# Fitting a nanobody to the helices of Fgd5

How does a protein grip a surface where greasy side chains sit right beside charged ones? Covering the first kind is favorable, but covering the second strips away water, and that cost has to be repaid with polar partners. This is the problem posed by a largely helical site on mouse Fgd5, or FYVE, RhoGEF and PH domain-containing protein 5.

Here is the target sequence: RALVIAQELLSSEKAYVQMLQHLSLDFHGAVLRALENVEQEGREPLAQEELRQGLRELPAICDLHQGILESLEQRLGDCGEGQPQVADIFLAREQEFEHHAAHILQFDRYLGLLAESCLLSPRLATTVREFEQSSQGGGQSMKHRMLRVVQRLFQYQVLLTDYLNNLCPDSAEYDNTQSALTLISKVTDRANES

And here is our starting nanobody: QLQLVETGGGLVKPGGSLRLSCVVSGFTFSHYWMAWVRQAPGKELEWVSGISSGGSRTYYEDSVKGRFTISTDNAKNTLYLQMSSLKPEDTAVYYCARESVNMKWEFEYFDHWGQGTQVTVSS

Here is the predicted structure of the unmutated complex.
Amino acid sequence: RALVIAQELLSSEKAYVQMLQHLSLDFHGAVLRALENVEQEGREPLAQEELRQGLRELPAICDLHQGILESLEQRLGDCGEGQPQVADIFLAREQEFEHHAAHILQFDRYLGLLAESCLLSPRLATTVREFEQSSQGGGQSMKHRMLRVVQRLFQYQVLLTDYLNNLCPDSAEYDNTQSALTLISKVTDRANES
Amino acid sequence: QLQLVETGGGLVKPGGSLRLSCVVSGFTFSHYWMAWVRQAPGKELEWVSGISSGGSRTYYEDSVKGRFTISTDNAKNTLYLQMSSLKPEDTAVYYCARESVNMKWEFEYFDHWGQGTQVTVSS
Repeated sequence: RALVIAQELLSSEKAYVQMLQHLSLDFHGAVLRALENVEQEGREPLAQEELRQGLRELPAICDLHQGILESLEQRLGDCGEGQPQVADIFLAREQEFEHHAAHILQFDRYLGLLAESCLLSPRLATTVREFEQSSQGGGQSMKHRMLRVVQRLFQYQVLLTDYLNNLCPDSAEYDNTQSALTLISKVTDRANES
Repeated sequence: QLQLVETGGGLVKPGGSLRLSCVVSGFTFSHYWMAWVRQAPGKELEWVSGISSGGSRTYYEDSVKGRFTISTDNAKNTLYLQMSSLKPEDTAVYYCARESVNMKWEFEYFDHWGQGTQVTVSS
């Protein structure tokens, strides 16, 4: 049962990394180019500068999650019918994870900044719409695509909670999973307070 | 077997309300981002609303914000969309969908879909 949940953690991490890679290549470039045009007009609202800074973190977030994915693949590829051991993957990256998780939680705010910036700049709005129209993604708005960046932390909480409930309480993996949950919950709780 | 079954559609006058339901089986509902997606006649699919894993956060397309409410009942494995102040442009087939875990994001954001339920807003 725990192994099934660990496999689900792996498969969902694959999907998340794929999403980050596509977002980093397509959306990030289009928005940054549009913001350059606004800057050339001699005025850049604070909201647009904050959006620019948040989007520049996407490659680093992608690299972090690529590392998590590779570790999960190795651990679960080597795992026979025994109990999985994956919680330490998160603990080994505690500082990196906390830093990038804090930026991930700011994407709700960045979506508001994007919408506000589009109201203030018809050129940016046109650029974002053109990028959305170039997508093959079946009616998905750019807002929805960016929201998936944020969603992953809440998914980790749910997956690791169910994983923990299927581990032997006396095992080291149980203790490590409690620690991983505490790490993730602390980041999400701090973000909610701001 | 994964199943998603939508109900609650129908014909309603402008300004009216409907509550859509989606009963889910075959997977742990709370592990996934779940969404409502709609398709108006002759148009592409449009994401309407989403709810995060565990149900702690809800998200809405701008045109429905303030009018639609997504929610869940985990004990019943059911996703809801409460729609109010309905407009003729809300006419569409509404689908519930589960977020893809192994698909390319540009084609397969959602890997499992219901059959859809028709909502028609007309005088």

All structures and binding effects here are computed, and none has been checked at the bench. Numbering runs sequentially along each chain, without an antibody scheme. Each variant is built on the running best and compared with it.

## 1. H31->F

We begin in the binder's first loop, CDR1, with H31->F. The starting design has no reliable docked position, so we cannot say what the histidine touches. Predicted binding is essentially unchanged. The placement stays uncertain with phenylalanine, and we keep the starting sequence.

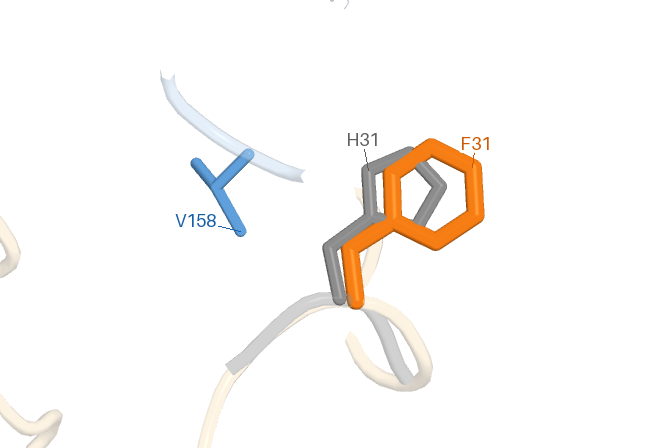
H31->F near target V158, with the old binder overlaid on the new pose, the old side chain gray, the new one orange and target residues blue. Here and below, any dashes link polar atoms that lie close in one sampled model; some don't hold up in repeat predictions, and the text doesn't count them.

## 2. G50->S

G50->S adds a small hydroxyl-bearing side chain in CDR2, where glycine has no contacts we can trust. This variant is predicted to bind far more tightly and becomes the running best.

We now have a defined pose, yet S50 only grazes target H144. So slight a contact hardly explains the gain. Perhaps serine restricts a backbone that glycine leaves too flexible.

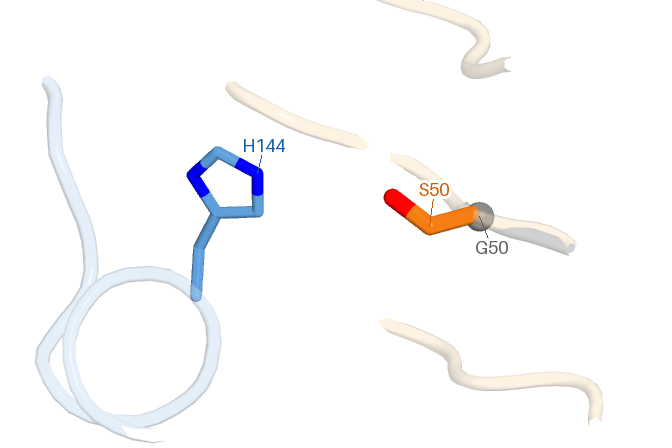
G50->S beside target H144, with the old binder overlaid.

## 3. W33->Q/K104->V

Now consider W33->Q/K104->V. In CDR1, W33 rests against target V150, Q151 and F154, while K104 in CDR3 just brushes target S11 and A15. The pair is expected to reduce affinity sharply. The model no longer settles on a placement. I suspect the loss of the broad indole ring, although this variant cannot separate the two substitutions.

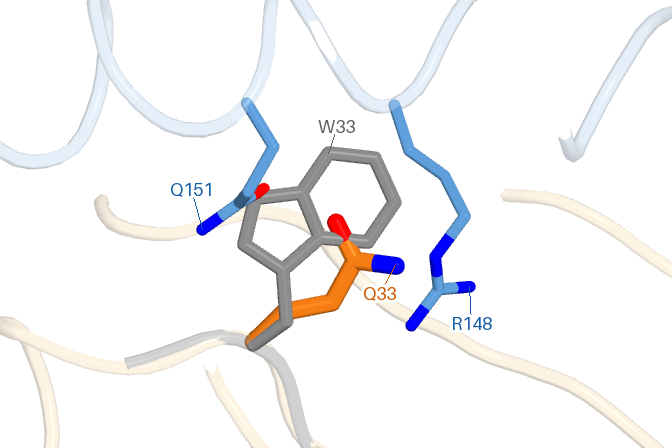
W33->Q with target R148 and Q151, the old binder superimposed.

## 4. W33->Y

W33->Y changes the tryptophan alone, offering target V150, Q151 and F154 a different aromatic ring. The result is a far poorer predicted binder, again without a dependable pose. Aromatic character is apparently insufficient, and this patch probably needs the size and shape of tryptophan's fused rings.

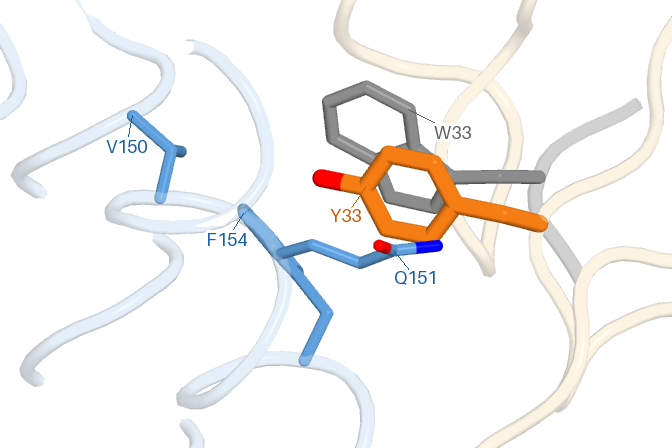
W33->Y with target V150, Q151 and F154.

## 5. H31->V/W33->K

H31->V/W33->K replaces a histidine that skims target V158 and puts a flexible cation in place of the ring lying on V150, Q151 and F154. Predicted binding is much weaker, and no convincing complex emerges. Lysine plausibly cannot reproduce a flat packing surface, though valine may share the blame.

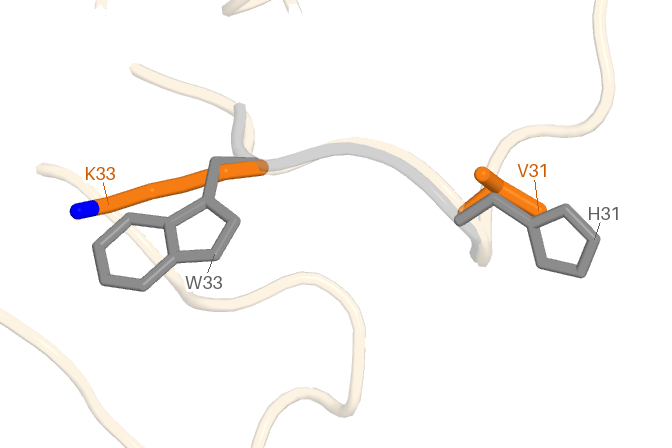
H31->V/W33->K with the old binder overlaid and no target residue near enough to draw.

## 6. H31->Q/R57->I

In H31->Q/R57->I, the light touch of H31 on target V158 is again in play. R57, in CDR2, forms a salt bridge with target D108 and a hydrogen bond to the backbone of A191. These substitutions are expected to reduce affinity, so the G50->S design remains the running best.

Q31 only brushes target V158 and T161, while I57 lies against F154 and N192. Binder K65 takes up a bridge to D108, but binder S56 loses its hydrogen bond to N192. The new interactions seem not to repay the lost ones.

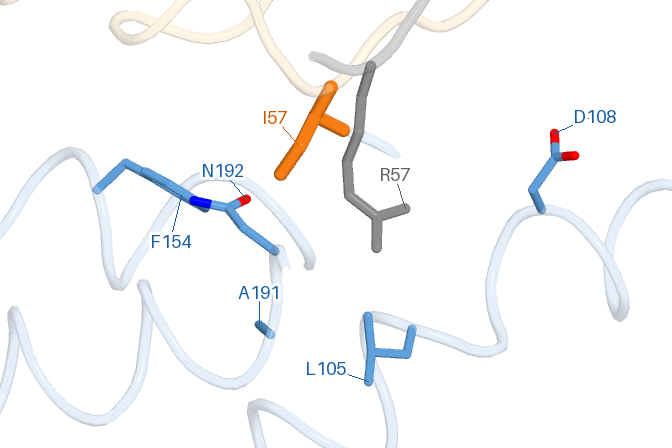
R57->I among target L105, D108, F154, A191 and N192.

## 7. H31->R/S53->P

H31->R/S53->P alters two marginal contacts: H31 with target V158, and S53, in CDR2, with target F154. This is a better predicted binder, and both substitutions go forward.

R31 reaches along target T161 to form a salt bridge with D162, and P53 sits against F154. Binder W33 also picks up target L147. A cation beside a carboxylate and a nonpolar ring beside phenylalanine both make chemical sense, but we cannot divide the credit.

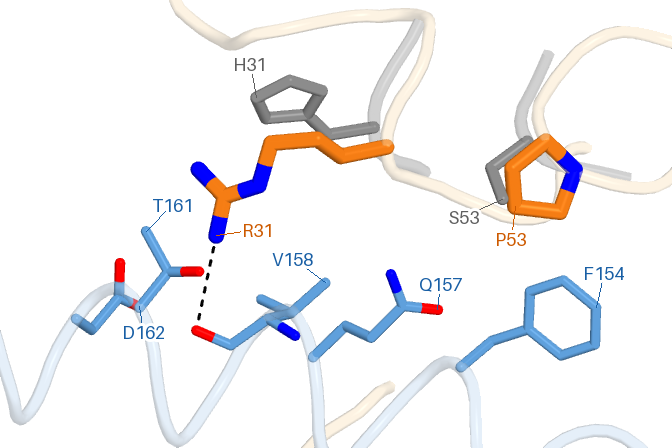
H31->R/S53->P with target F154, Q157, V158, T161 and D162.

## 8. Y32->D

Next door in CDR1, Y32->D exchanges a ring that leans on target V158 for a short acid. Expected affinity falls steeply. D32 makes no lasting target contact, and binder W33 loses target L147. The tyrosine may support the loop's shape as well as cover valine, and a carboxylate would suit neither job.

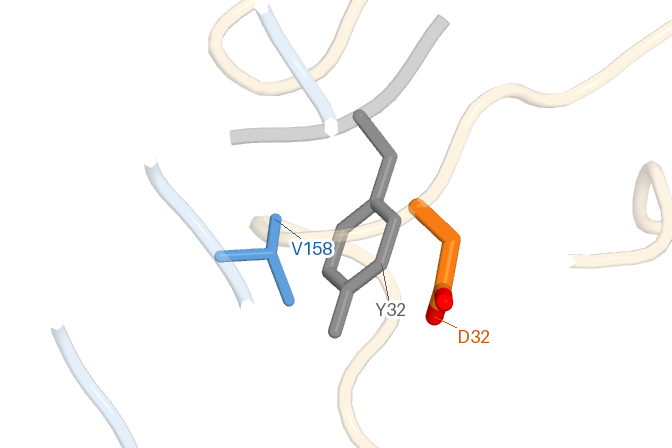
Y32->D beside target V158.

## 9. R57->N

R57->N changes only the arginine that engages target D108 and the A191 backbone. The variant is predicted to bind more weakly. N57 hydrogen-bonds to target S194 instead, and in CDR3 the backbone of binder S100 loses its bond to target R148. The small amide probably offers too little in exchange for the arginine's interactions.

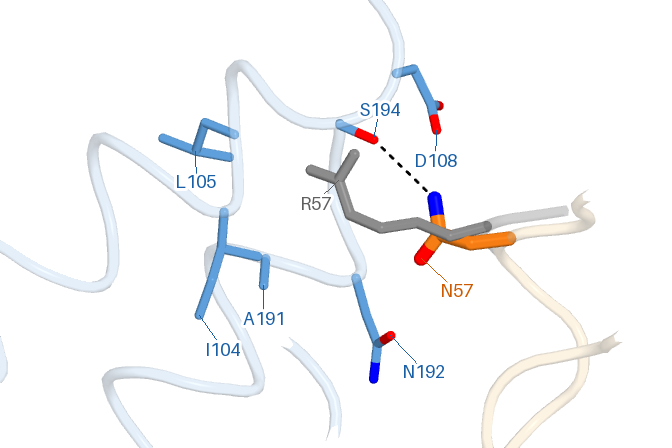
R57->N with target residues including D108, A191, N192 and S194.

## 10. R31->H/S50->Y

R31->H/S50->Y restores histidine where arginine meets target T161 and D162, and enlarges a serine that lightly touches target H144 and L147. We get a much poorer predicted binder, with no trustworthy pose. Losing the salt bridge may contribute, but earlier designs dock with H31, so crowding by tyrosine is a reasonable suspicion.

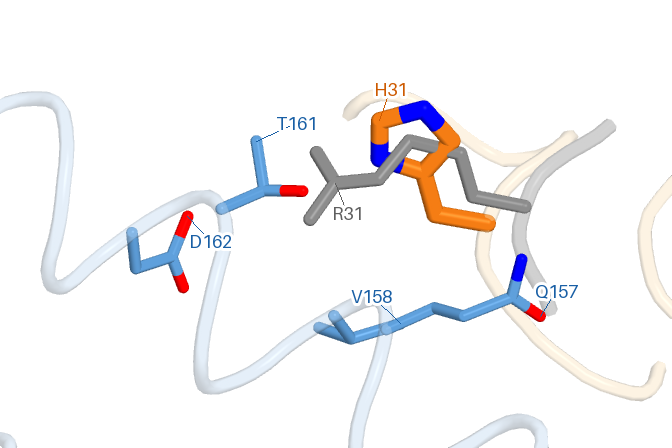
R31->H with target Q157, V158, T161 and D162.

## 11. W33->Q/R57->V

With W33->Q/R57->V, we replace the ring spanning target L147, V150, Q151 and F154, along with the arginine linked to D108 and A191. The combination is expected to reduce affinity greatly.

The binder shifts. Q33 touches and hydrogen-bonds to target Q151, and V57 meets F154, but binder P53 comes off that phenylalanine. A hydrogen bond seems a poor trade for broad nonpolar coverage, although either substitution could be costly.

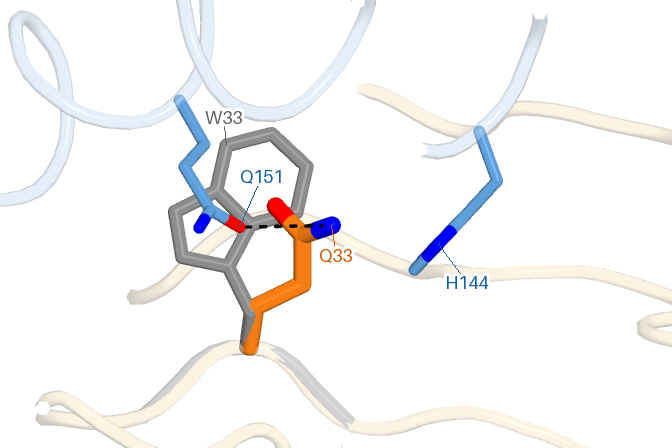
W33->Q near target H144 and Q151, with the old binder overlaid.

## 12. R57->H/K104->R

R57->H/K104->R puts an imidazole in place of the partner of target D108 and A191, and changes a CDR3 lysine that has no stable target contact. This variant is predicted to bind slightly more tightly, making it the running best.

The pose moves. H57 nestles against target F154, T188 and N192 and hydrogen-bonds to the T188 backbone. R104 lies on target A15 and bonds to Q18. Each combines packing with a polar link, and together they may just outweigh the losses, which include the arginine's salt bridge and the contact of binder Y32 with target V158.

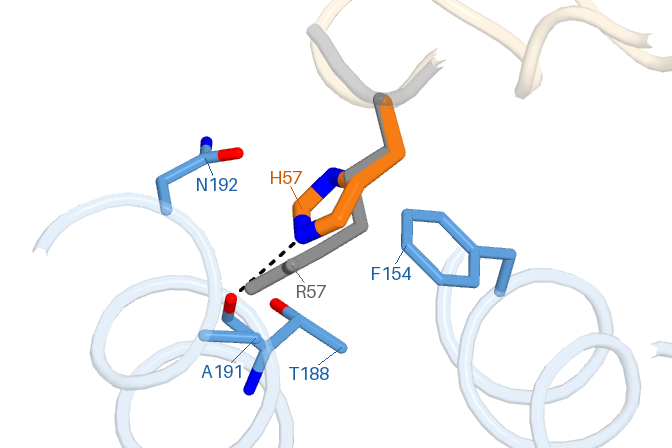
R57->H with target F154, T188, A191 and N192, the old binder superimposed.

## 13. F110->L

Further along CDR3, F110->L swaps a ring resting on target G138 and H144 for a branched aliphatic group. Binding is predicted to be far weaker. L110 finds no steady contact, the pose shifts, and binder L45 and W47 lose target G138 and K143 respectively. Leucine presumably lacks the reach and flat face needed here.

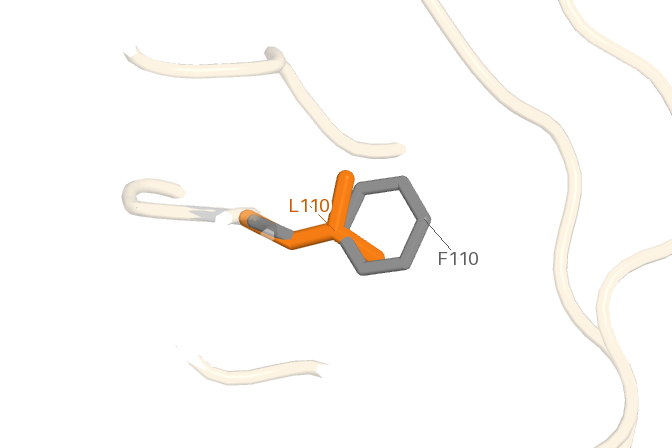
F110->L with the old binder overlaid and no target residue within drawing distance.

## 14. Y109->L

Y109->L makes a similar swap in the same loop, where tyrosine lies against target H144 and R145 and hydrogen-bonds to the latter. Expected affinity stays about level, and the running best keeps its tyrosine. L109 still contacts both residues and adds target R148, suggesting that packing here can make up for the hydrogen bond.

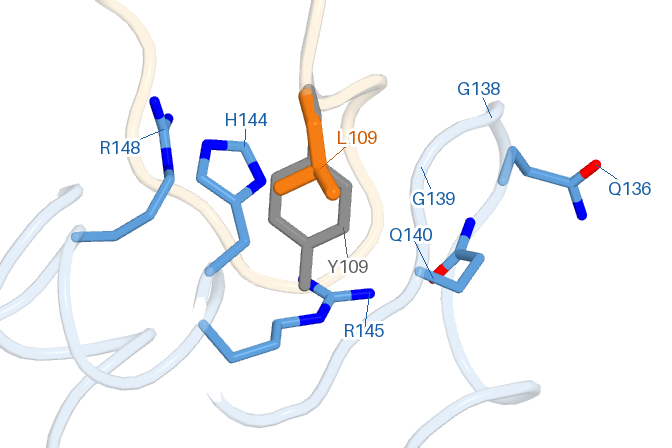
Y109->L with target residues including H144, R145 and R148.

## What this surface asks of a binder

The best design overall is variant 12, carrying H31->R/G50->S/S53->P/R57->H/K104->R. It is a far better predicted binder than the start, with a confidently modeled interface.

Its sequence is: QLQLVETGGGLVKPGGSLRLSCVVSGFTFSRYWMAWVRQAPGKELEWVSSISPGGSHTYYEDSVKGRFTISTDNAKNTLYLQMSSLKPEDTAVYYCARESVNMRWEFEYFDHWGQGTQVTVSS

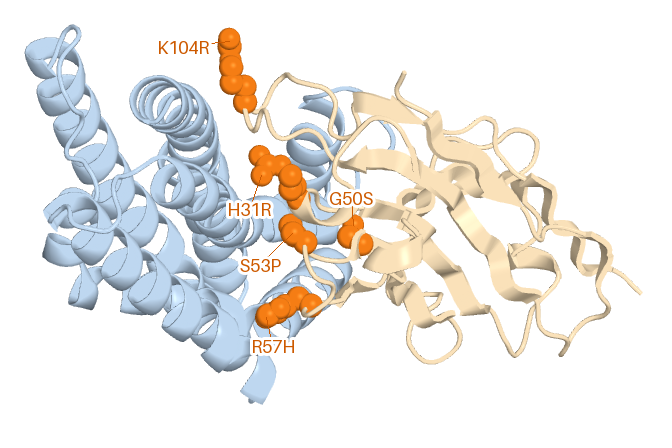
The final complex, with the target pale blue, the binder pale orange and side chains that differ from the start as orange spheres.

The predictions favor large aromatics at two binder positions: W33 against target L147, Q151 and F154, and F110 against G138 and H144. They also favor tyrosine over aspartate at 32 and serine over glycine at 50, possibly for structural reasons. Position 109 accepts either tyrosine or leucine.

Around that core, the preferred binder has P53 and H57 on target F154, R31 paired with target D162, and R104 reaching target Q18, though these substitutions arrive in pairs. The model also shows salt bridges, never varied directly, from binder E99, D62 and K65 to target R148, K143 and D108 respectively.

The predictions argue against shrinking the rings at 33 or 110, placing an acid at 32 or asparagine at 57, and, less certainly, adding bulk at 50. They favor keeping the nonpolar patch covered with well-fitting rings and giving the polar groups around it matching partners.